# Designing a Minibinder Against a Plant tRNA Methyltransferase

The target is tRNA (guanine(26)-N(2))-dimethyltransferase from Poaceae, the grass family; the sequence shown may be one domain of it. Enzymes of this kind methylate a guanine at position 26 of tRNA. The binder is a 64-residue minibinder. All structures and binding outcomes here are computed; none has been measured.

Target sequence: MASAPAAAPAVTFQPGRRAPLPPRCTHSERGVSFDPGSAFYRSDSAPGRDLAVLAATLHRRRRPDPSAPFLCLDAMCGSGVRALRYLAQAGADFVWANDASDALHPVIVGNLSRFEPVPPEGQRRWVVSHLDATRLLAERYLRREYFDVIDVDSFGSEAEYIRAAFLALKIGGLLYLTSTDWRSARGYGGKCSLSSYGAYVLPVPYPNEIGLRMLLGGAAREAAMLGFHIKPVFSYYAYHGPIFRAMVQLCHGKEDGISNYGFICHCKSCGQSQTFGFDELGQISCGCANRTVGCHFNHSCRPTLDRSSP

Starting binder sequence: MKYKDVFIIIYKDDDGTIKINARRRDKKGKIYEEIVDFKPDEDDEPKFDKIIDFLIEILEEIFE

Folding the sequences together gives this model.
């Protein structure tokens, strides 16, 4: 099976500030013109896309061979705006734009082809597919077609896609994960949060941080099961979804990726929170005033990458 | 990497102002925070450039 095509020379597209949008382009984001049609698009998600593009750009420049083709995969591309930004702004030599809804085909192709037309020879810098994201990622892995950046922008929980994404990701590559699963972050997920993230979560007064740590912990566990570890690049929370995002780098080596798994306990009496490891189970206590009568604290347990207080 | 963890948080302050906080924790556990105000109107391209410059600066620190 052939790998992704070699990159064509970048086409410079610089519409003037005074140039009108083409008749079929109704939107602009950071200088990129597109038409989302009937696809879901939110302008207040632009900073999340900004972070993806900027991180991808910096990553591309810092690779051991910066001249190698830079390959990106957008697993749930919606209107294609994020795939377009990787192509136009992150220096992607190739973007795979996938969305399970084939009704979006004219939208996605319209946006990508207006920026980078498909040449007659079949050399192209993008492809569109309409597969289940897990099947797509598994097929890329089976064909040994790996990517520098994989973006998984799912509604709900991303947990089901993480392993397949790591399999299709180059070692050293970046995985950008999105979750809107605020119920699990707030402790309302019950058994679902345990099955999805390996974390049984009780309500605490910092659910946004818990949501981000659950995302990182799930990614760390999946990488460890494959013999890898992750390096978190950043975690991102936005109130208007709420949206939880994390970017991680896949690493090969002898690092004890699971050593950062642990627990958070929160005392409802004094509000103090502590982190602890598995070796510390049964040794946890709170120093609040209730200790003069006996130790009282509530326990909220989740796997995280964060270690207990060093 | 320079930091153990990095959290970028977009939130609404008590007075309705939207803010971006880049909270970073170094390997010794010390927390650094840098907060930039963000107004939601789209009438000023230099405001968007300032936010982009801020994000670039943070990401460059992360990749060090």
């Amino acid at each position: 099976m052939a790998s992704a095509p070699a990159a064509a020379p970048a086409v410079t597209f610089q519409p003037g500030r005074r140039a009108p949008l083409p008749p079929r382009c109704t939107h602009s984001e950071r200088g990129v013109s597109f038409d989302p049609g009937s696809a879901f698009y939110r302008s207040d998600s632009a900073p999340g896309r900004d972070l993806a593009v900027l991180a991808a750009t910096l990553h591309r420049r810092r690779r051991p061979d910066p001249s190698a083709p830079f390959l990106c995969l957008d697993a749930m591309c919606g209107s294609g705006v994020r795939a377009l930004r990787y192509l136009a702004q992150a220096g992607a030599d190739f973007v795979w734009a996938n969305d399970a809804s084939d009704a979006l085909h004219p939208v996605i192709v319209g946006n990508l082809s207006r920026f980078e037309p498909v040449p007659p020879e079949g050399q192209r810098r993008w492809v569109v597919s309409h597969l289940d994201a897990t099947r797509l990622l598994a097929e890329r892995y089976l064909r040994r077609e790996y990517f520098d950046v994989i973006d998984v922008d799912s509604f709900g929980s991303e947990a089901e896609y993480i392993r397949a994404a790591f399999l299709a990701l180059k070692i050293g590559g970046l995985l950008y994960l999105t979750s809107t699963d605020w119920r699990s972050a707030r402790g309302y997920g019950g058994k679902c949060s345990l099955s999805s993230y390996g974390a049984y979560v009780l309500p605490v007064p910092y659910p946004n941080e818990i949501g981000l740590r659950m995302l990182l912990g799930g990614a760390a566990r999946e990488a460890a099961m494959l013999g890898f570890h992750i390096k978190p690049v950043f975690s991102y929370y936005a109130y208007h979804g709420p949206i939880f995002r994390a970017m991680v780098q896949l690493c090969h080596g002898k690092e004890d990726g699971i050593s950062n798994y642990g627990f958070i306990c929160h005392c409802k009496s004094c509000g103090q929170s502590q982190t602890f490891g598995f070796d510390e189970l049964g040794q946890i206590s709170c120093g609040c005033a209730n200790r003069t009568v006996g130790c009282h604290f509530n326990h909220s347990c989740r796997p995280t990458l964060d270690r207990s207080s060093p | 990497m320079k930091y153990k963890d990095v959290f970028i948080i977009i939130y609404k302050d008590d007075d309705g102002t939207i803010k971006i906080n880049a909270r970073r924790r170094d390997k010794k556990g010390k927390i650094y925070e840098e907060i930039v105000d963000f107004k939601p109107d789209e009438d000023d391209e230099p405001k968007f450039d300032k936010i982009i410059d801020f994000l670039i600066e943070i990401l460059e620190e992360i990749f060090e």

The target site combines an exposed strand, Pro232 to Ala238, with helices carrying Pro47, Asp50, Leu51, Leu54, Ala55, Leu58 and Arg62. Loops around Phe13, Arg30 and Asp306 border it. In the starting model, the binder's first strand pairs with the target strand: the backbones of Val6, Ile8 and Ile10 hydrogen-bond with Ser235, Tyr237 and Tyr239. The binder's helix, including Leu55, Leu59 and Phe63, lies against the target's helices. Each trial tests edits on the current lead, which at first is the starting design.

## Trial 1: Ile9 to Pro and Ile18 to Pro

Problem: Ile9, on the binder's first strand, rests against target Tyr237. Ile18, on its second, rests against Tyr239. What happens when both become proline?

Solution: The edited design is predicted to bind more weakly, so the current lead stays. The model gives no reliable placement to read contacts from. Proline generally suits strands poorly, which may be the trouble, but the two edits are not separated.

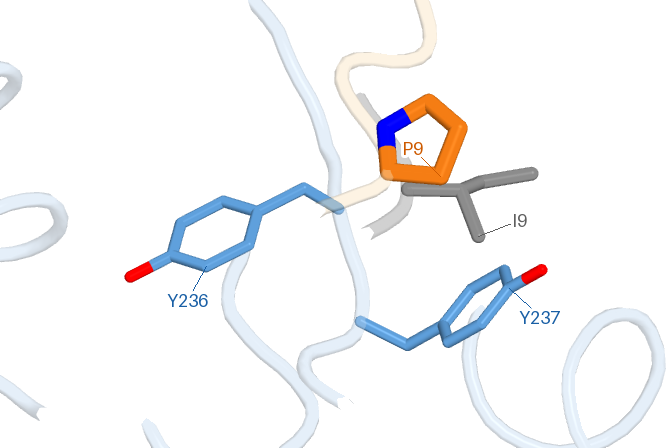
Ile9 to Pro beside target Tyr236 and Tyr237, with the old side chain gray, the new one orange and the target's residues blue. Throughout, dashed lines are the polar contacts of just the one model drawn; only those that persist from model to model count as bonds in the text.

## Trial 2: Glu64 to Leu

Problem: Glu64, at the binder's tail end, makes only slight contact with target Arg62. Does a greasy leucine serve better?

Solution: The edit is disfavored by the calculation, and the lead is unchanged. No trustworthy pose emerges for Leu64. A likely factor is the loss of a negative charge near the positive Arg62.

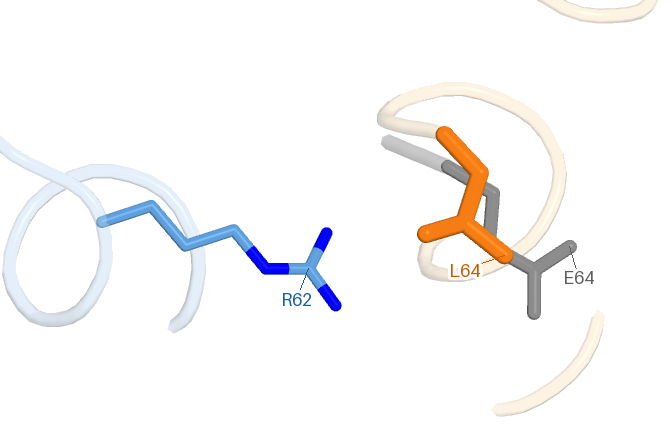
Glu64 to Leu near target Arg62.

## Trial 3: Met1 to Phe, Val6 to Ile and Glu45 to Ser

Problem: Met1 lightly meets target Lys231. Val6 sits against Phe234 and pairs through its backbone with Ser235. Glu45, on the helix, has no lasting target contact. How does the triple edit fare?

Solution: The predicted effect is strongly negative, and the lead holds. With no dependable pose, the contacts cannot explain the result or show which edit matters.

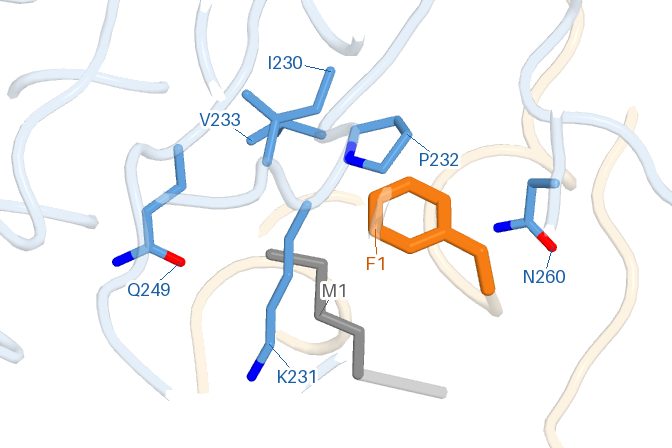
Met1 to Phe, laid onto the earlier design's pose, near target Ile230, Lys231, Pro232, Val233, Gln249 and Asn260.

## Trial 4: Leu55 to Val and Glu60 to Gln

Problem: On the binder's helix, Leu55 rests against target Leu51 and Glu60 against Leu58. Can a shorter side chain and an uncharged one replace them?

Solution: This pair is predicted to bind more weakly and is not carried forward. The model does not settle on a clear interface. Val55 may fill less of the space by Leu51, though Gln60 could also contribute.

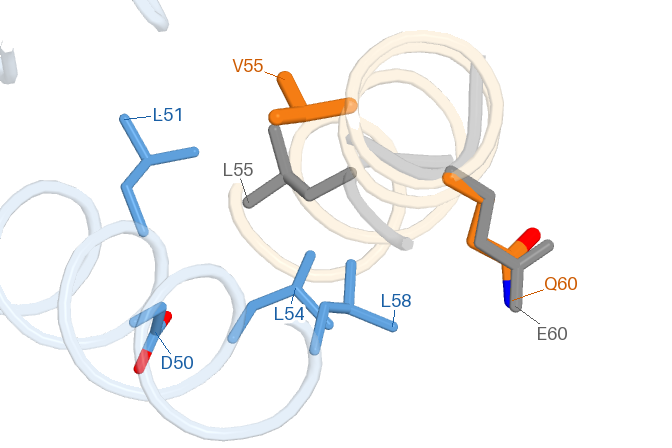
Leu55 to Val and Glu60 to Gln near target Asp50, Leu51, Leu54 and Leu58.

## Trial 5: Asp5 to Ile, Glu60 to Gly and Phe63 to His

Problem: Asp5 has no lasting target contact, and Glu60 lies against Leu58. Phe63 is buried among Ala55, Leu58, His59, Arg62 and Val233, while its backbone hydrogen-bonds to Arg62. What do the three edits do together?

Solution: The calculation disfavors them heavily, so the lead remains. No reliable pose is available. Histidine is smaller and more polar than phenylalanine, a plausible handicap in this largely greasy pocket, but the blame may be shared.

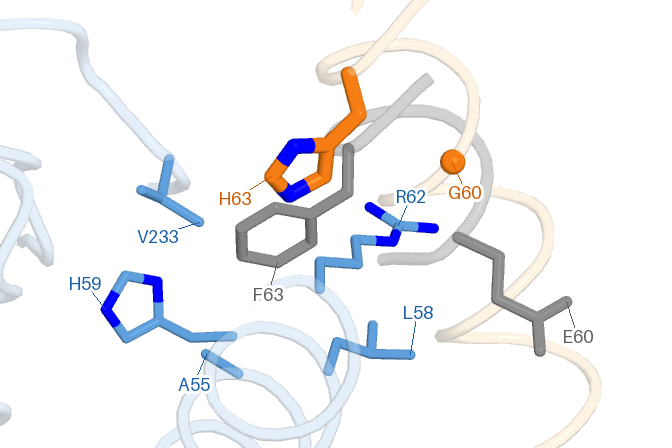
Glu60 to Gly and Phe63 to His near target Ala55, Leu58, His59, Arg62 and Val233.

## Trial 6: Ile9 to Leu

Problem: Ile9 lies against target Tyr237. Does leucine, equally greasy but differently branched, change anything?

Solution: The calculation is nearly indifferent: predicted binding is about the same, and the lead stays. Leu9 touches Tyr237 only lightly, while Met1 now reaches Val233. The similar size and character of the two side chains probably account for the small effect.

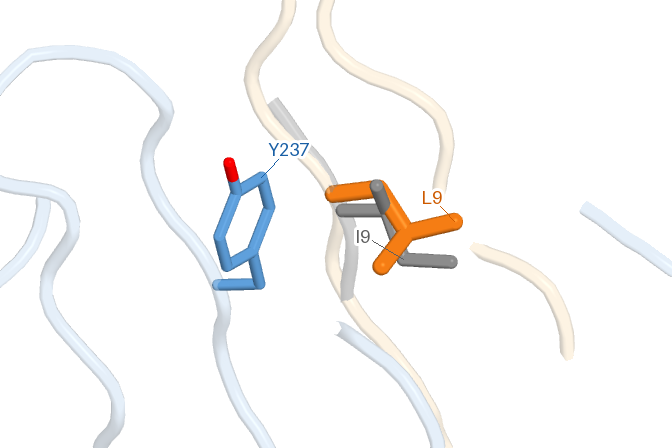
Ile9 to Leu beside target Tyr237.

## Trial 7: Lys28 to Arg and Leu55 to Tyr

Problem: Lys28, in a binder loop, has no lasting target contact. Leu55 rests against Leu51. What follows from one like-charged swap and one larger, aromatic side chain?

Solution: The pair is predicted to bind more tightly and becomes the current lead. Arg28 still touches nothing lasting, whereas Tyr55 meets Pro47, Asp50, Leu51 and Leu54. The wider reach of Tyr55 may help, but the trial does not isolate it.

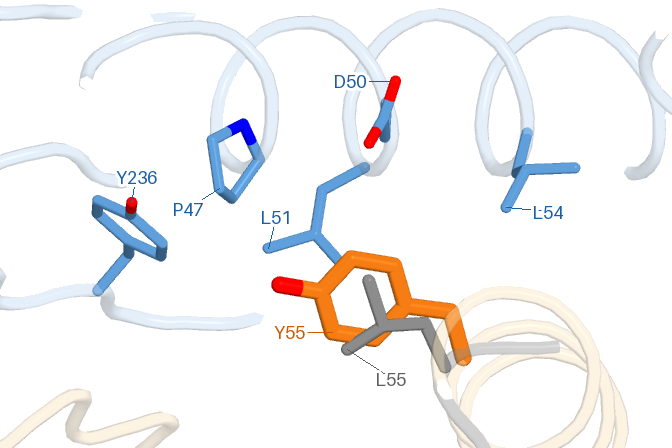
Leu55 to Tyr near target Pro47, Asp50, Leu51, Leu54 and Tyr236.

## Trial 8: Ile52 to Leu, Tyr55 to Leu and Ile62 to Val

Problem: In the new lead, Ile52 contacts Phe13, Asp50 and Leu54; Tyr55 contacts Pro47, Asp50, Leu51 and Leu54; Ile62 contacts Val233. How do three aliphatic replacements on the helix compare?

Solution: They are favored by the calculation, and the triple edit takes over as lead. Leu52 meets Phe13, Arg30 and Asp50, Leu55 keeps Pro47 and Leu51, and Val62 only grazes Val233. Met1 gains Val233 and Ile51 gains Pro47, which may offset the contacts lost. No single edit can claim the gain.

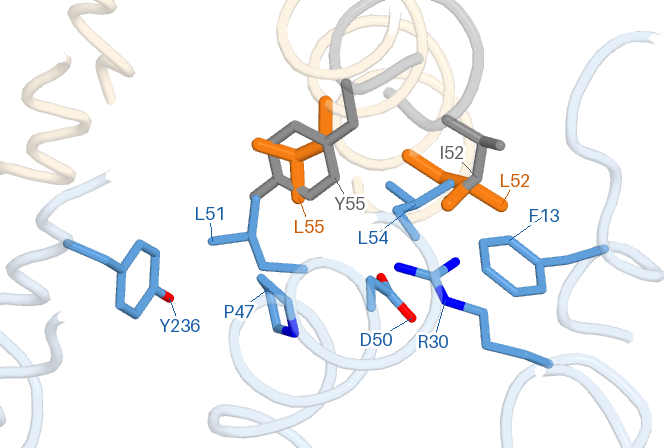
Ile52 to Leu and Tyr55 to Leu near target Phe13, Arg30, Pro47, Asp50, Leu51, Leu54 and Tyr236.

## Trial 9: Val6 to Ser, Arg23 to Lys and Leu59 to Val

Problem: Val6 covers Phe234 and pairs with Ser235. Arg23, on the second strand, forms a salt bridge with Glu209 but sits near the like-charged Arg213. Leu59 touches Leu51, Leu54, Ala55 and Phe234. Can all three change?

Solution: Predicted binding is far weaker, and the lead is kept. The model offers no dependable pose. Ser6 is more polar and Val59 smaller, so greasy contact is probably lost, though the edits remain entangled.

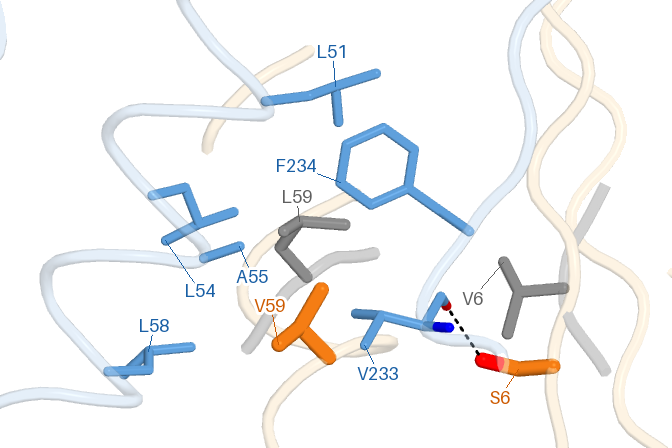
Val6 to Ser and Leu59 to Val near target Leu51, Leu54, Ala55, Leu58, Val233 and Phe234.

## Trial 10: Ile18 to Val, Ile31 to Arg and Phe63 to Ile

Problem: Ile18 rests against Tyr239, and Ile31, on the third strand, has no lasting target contact. Phe63 fills the pocket of Ala55, Leu58, His59, Arg62 and Val233. Does the trio improve matters?

Solution: The predicted effect is negative, and large; the lead does not change. Without a reliable pose, the cause stays open. One candidate is the loss of Phe63's aromatic bulk.

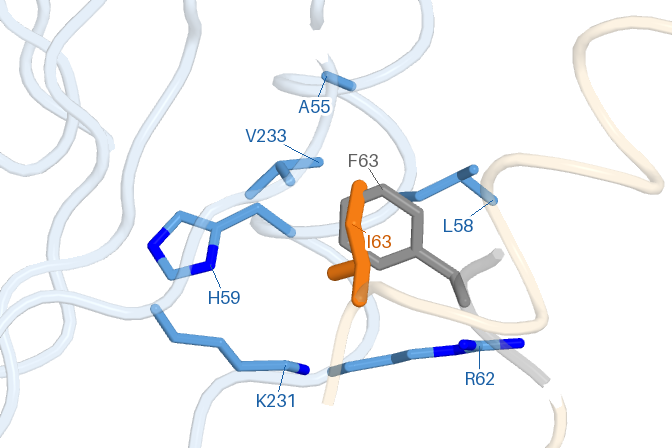
Phe63 to Ile near target Ala55, Leu58, His59, Arg62, Lys231 and Val233.

## Trial 11: Met1 to Phe

Problem: In the current lead, Met1 lies against target Val233. How does phenylalanine do there as a lone edit?

Solution: It is strongly disfavored by the calculation, and the lead stands. No clear pose forms. The rigid, bulkier ring may fit less easily than methionine's flexible chain, but no contacts are available to confirm this.

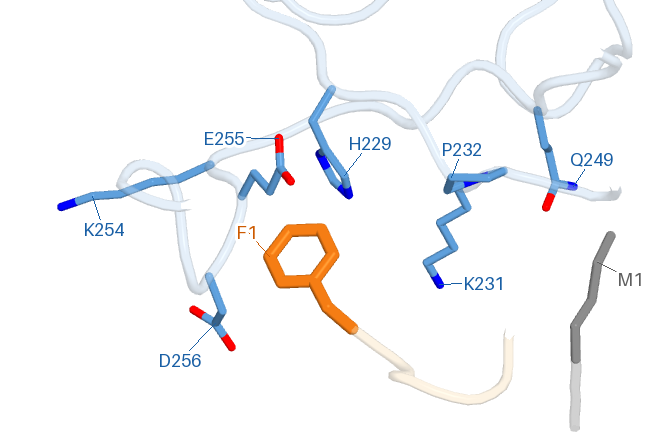
Met1 to Phe, laid onto the earlier design's pose, near target His229, Lys231, Pro232, Gln249, Lys254, Glu255 and Asp256.

## Trial 12: Asp43 to Glu and Glu60 to Trp

Problem: Asp43, in a loop, has no lasting target contact. Glu60 only lightly meets Ala10 and Leu58. Does a large aromatic side chain at position 60 pay off?

Solution: The pair is predicted to bind much more weakly, so the lead is retained. Trp60 makes many contacts: Ala7, Ala8, Pro9, Leu58 and Arg62, plus a side-chain hydrogen bond to the backbone of Ala6. Yet the binder shifts, and Phe7 loses Leu212 while Ile9 loses Tyr237. The bulk of Trp60 may force that costly shift.

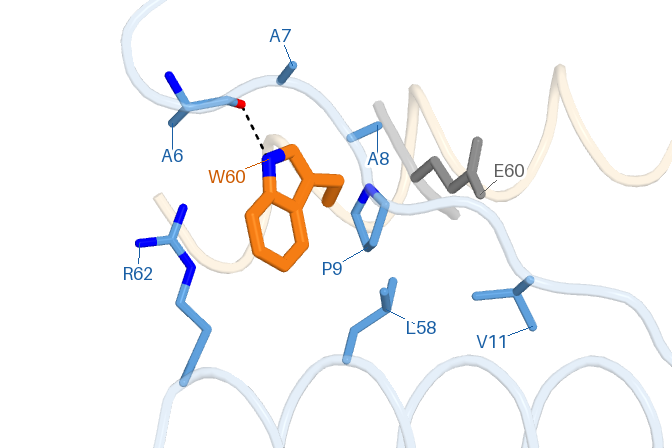
Glu60 to Trp near target Ala6, Ala7, Ala8, Pro9, Val11, Leu58 and Arg62.

## Trial 13: Ile18 to Met and Ile51 to Val

Problem: Ile18 contacts Tyr239, and Ile51, on the helix, contacts Pro47. Are these aliphatic positions tolerant?

Solution: Predicted binding drops sharply, and the lead stays put. Met18 keeps Tyr239, but the smaller Val51 loses Pro47. The pose also shifts, costing Met1 its hold on Val233 and Ile10 its contact with Tyr239. Val51's shorter reach may matter, but the edits are not separated.

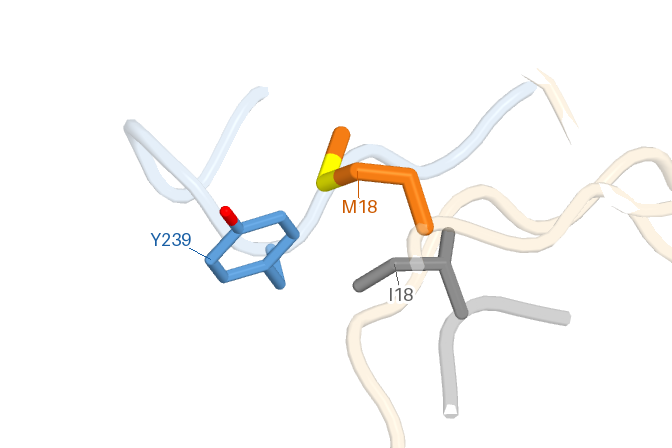
Ile18 to Met beside target Tyr239.

## Trial 14: Ile10 to Val and Glu45 to Gln

Problem: Ile10 touches Tyr236, Ala238 and Tyr239, and its backbone bonds with Tyr237 and Tyr239. Glu45 lightly meets Gly16 and Arg17. What does this pair do?

Solution: It is disfavored by the calculation and not adopted. Val10 preserves every listed contact of Ile10, while Gln45 moves to Pro15. The pose shifts, and Met1 loses Val233 and Ile51 loses Pro47. Removing Glu45's negative charge near Arg17 may hurt.

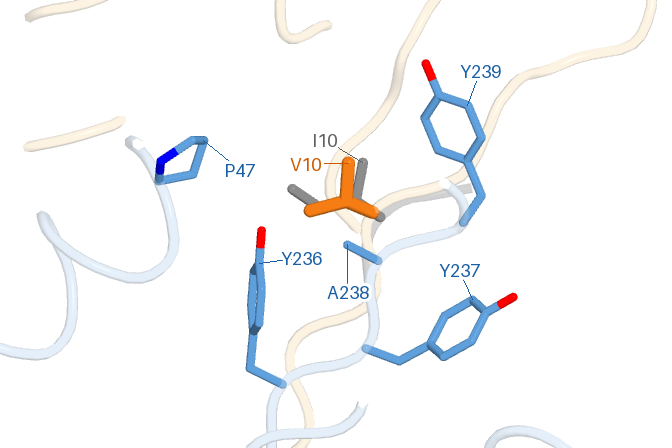
Ile10 to Val near target Pro47, Tyr236, Tyr237, Ala238 and Tyr239.

## Trial 15: Ile18 to Met and Glu64 to His

Problem: Ile18 lies against Tyr239, and Glu64 lightly meets Arg62. How does the lead respond to these two edits?

Solution: The response is predicted to be much weaker binding, leaving the lead in place. Met18 has no lasting contact, and His64 still only brushes Arg62. In the shifted pose, Arg23 loses its salt bridge with Glu209, a likely cost, though neither edit can be singled out.

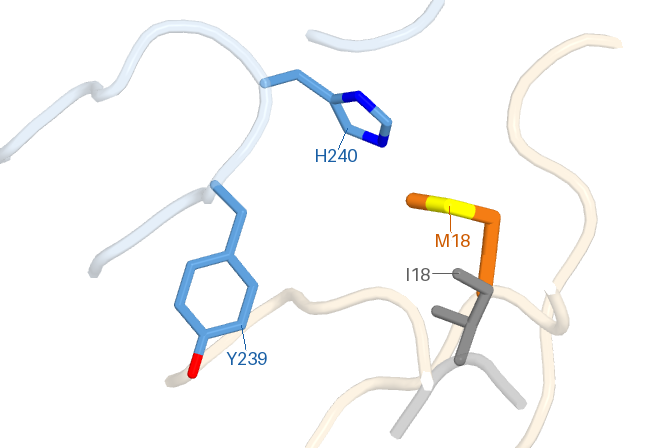
Ile18 to Met near target Tyr239 and His240.

## Trial 16: Leu55 to Trp

Problem: Leu55 touches Pro47 and Leu51. Does a still larger aromatic side chain gain from reaching further?

Solution: Trp55 is predicted to bind more weakly, and the lead survives. It reaches Pro47, Asp50, Leu51 and Leu54, but the pose shifts, and contacts from Met1 to Val233 and Ile51 to Pro47 vanish. Its size probably disturbs the surrounding fit.

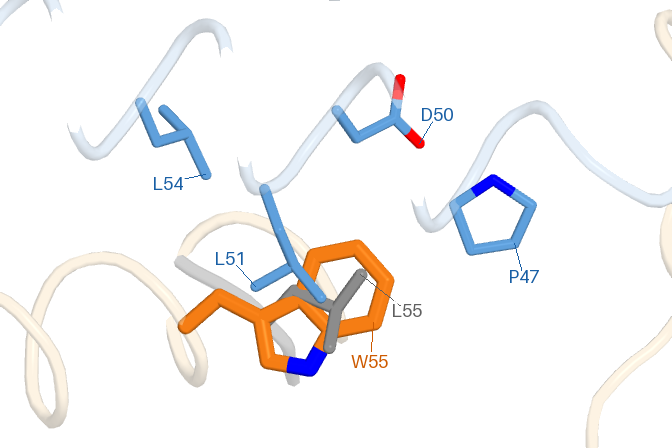
Leu55 to Trp near target Pro47, Asp50, Leu51 and Leu54.

## Trial 17: Ile10 to Val

Problem: Ile10 again touches Tyr236, Ala238 and Tyr239 and pairs with Tyr237 and Tyr239. What does valine do here with Glu45 left intact?

Solution: The edit is favored by the calculation and becomes the current lead. Val10 keeps all those contacts, while Arg23 no longer sits close to like-charged Arg213. Less repulsion may help, but the contacts explain the gain only partly. Set beside trial 14, this result points to Gln45 as the harmful partner there.

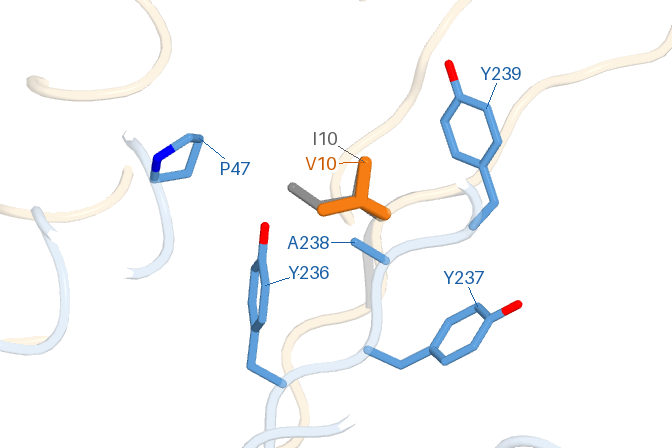
Ile10 to Val near target Pro47, Tyr236, Tyr237, Ala238 and Tyr239.

## The Best Design

The lead after trial 17 is the overall best, predicted to bind far more tightly than the start. It differs by Ile10 to Val, Lys28 to Arg, Ile52 to Leu and Ile62 to Val.

Final binder sequence: MKYKDVFIIVYKDDDGTIKINARRRDKRGKIYEEIVDFKPDEDDEPKFDKILDFLIEILEEVFE

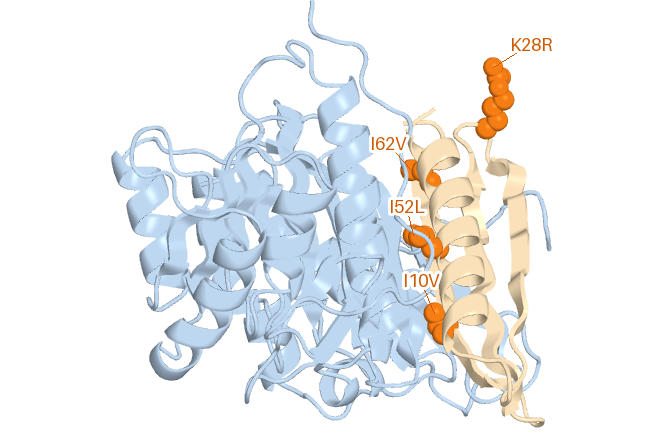
The whole final complex, with the target pale blue, the binder pale orange and the side chains that differ from the start shown as orange spheres.

## What This Target Wants From a Binder

The predictions favor a greasy first strand that pairs with the target's Phe234 to Tyr239 stretch. Val6, Ile8 and Val10 supply the backbone bonds, and valine at position 10 is the one strand edit shown to help alone. Position 9 accepts isoleucine or leucine about equally; proline there fared worse, but only alongside a second proline.

On the helix, the predictions favor medium-sized aliphatic side chains at positions 51, 52, 55, 56 and 59, facing Pro47, Leu51 and Leu54. At position 55, tyrosine arrived with one gain and leucine returned with another, both in combinations; tryptophan alone did worse. Phe63 suits the pocket around Leu58 and Val233, and both replacements tried there lost, though always with other edits.

Charge matters at the edges. Arg25 is modelled in a salt bridge with Asp306, and Arg23 can reach Glu209. Glu64 near Arg62 is better kept than made leucine, and Glu45 near Arg17 and Arg18 looks worth keeping.

The clearest thing to avoid is phenylalanine at position 1. Large aromatics at positions 55 and 60 also look risky: they add contacts, but the shifted pose loses others. Changes at Ile18 never helped, though each came with a partner. A new contact is worth having only if the rest of the interface stays in place.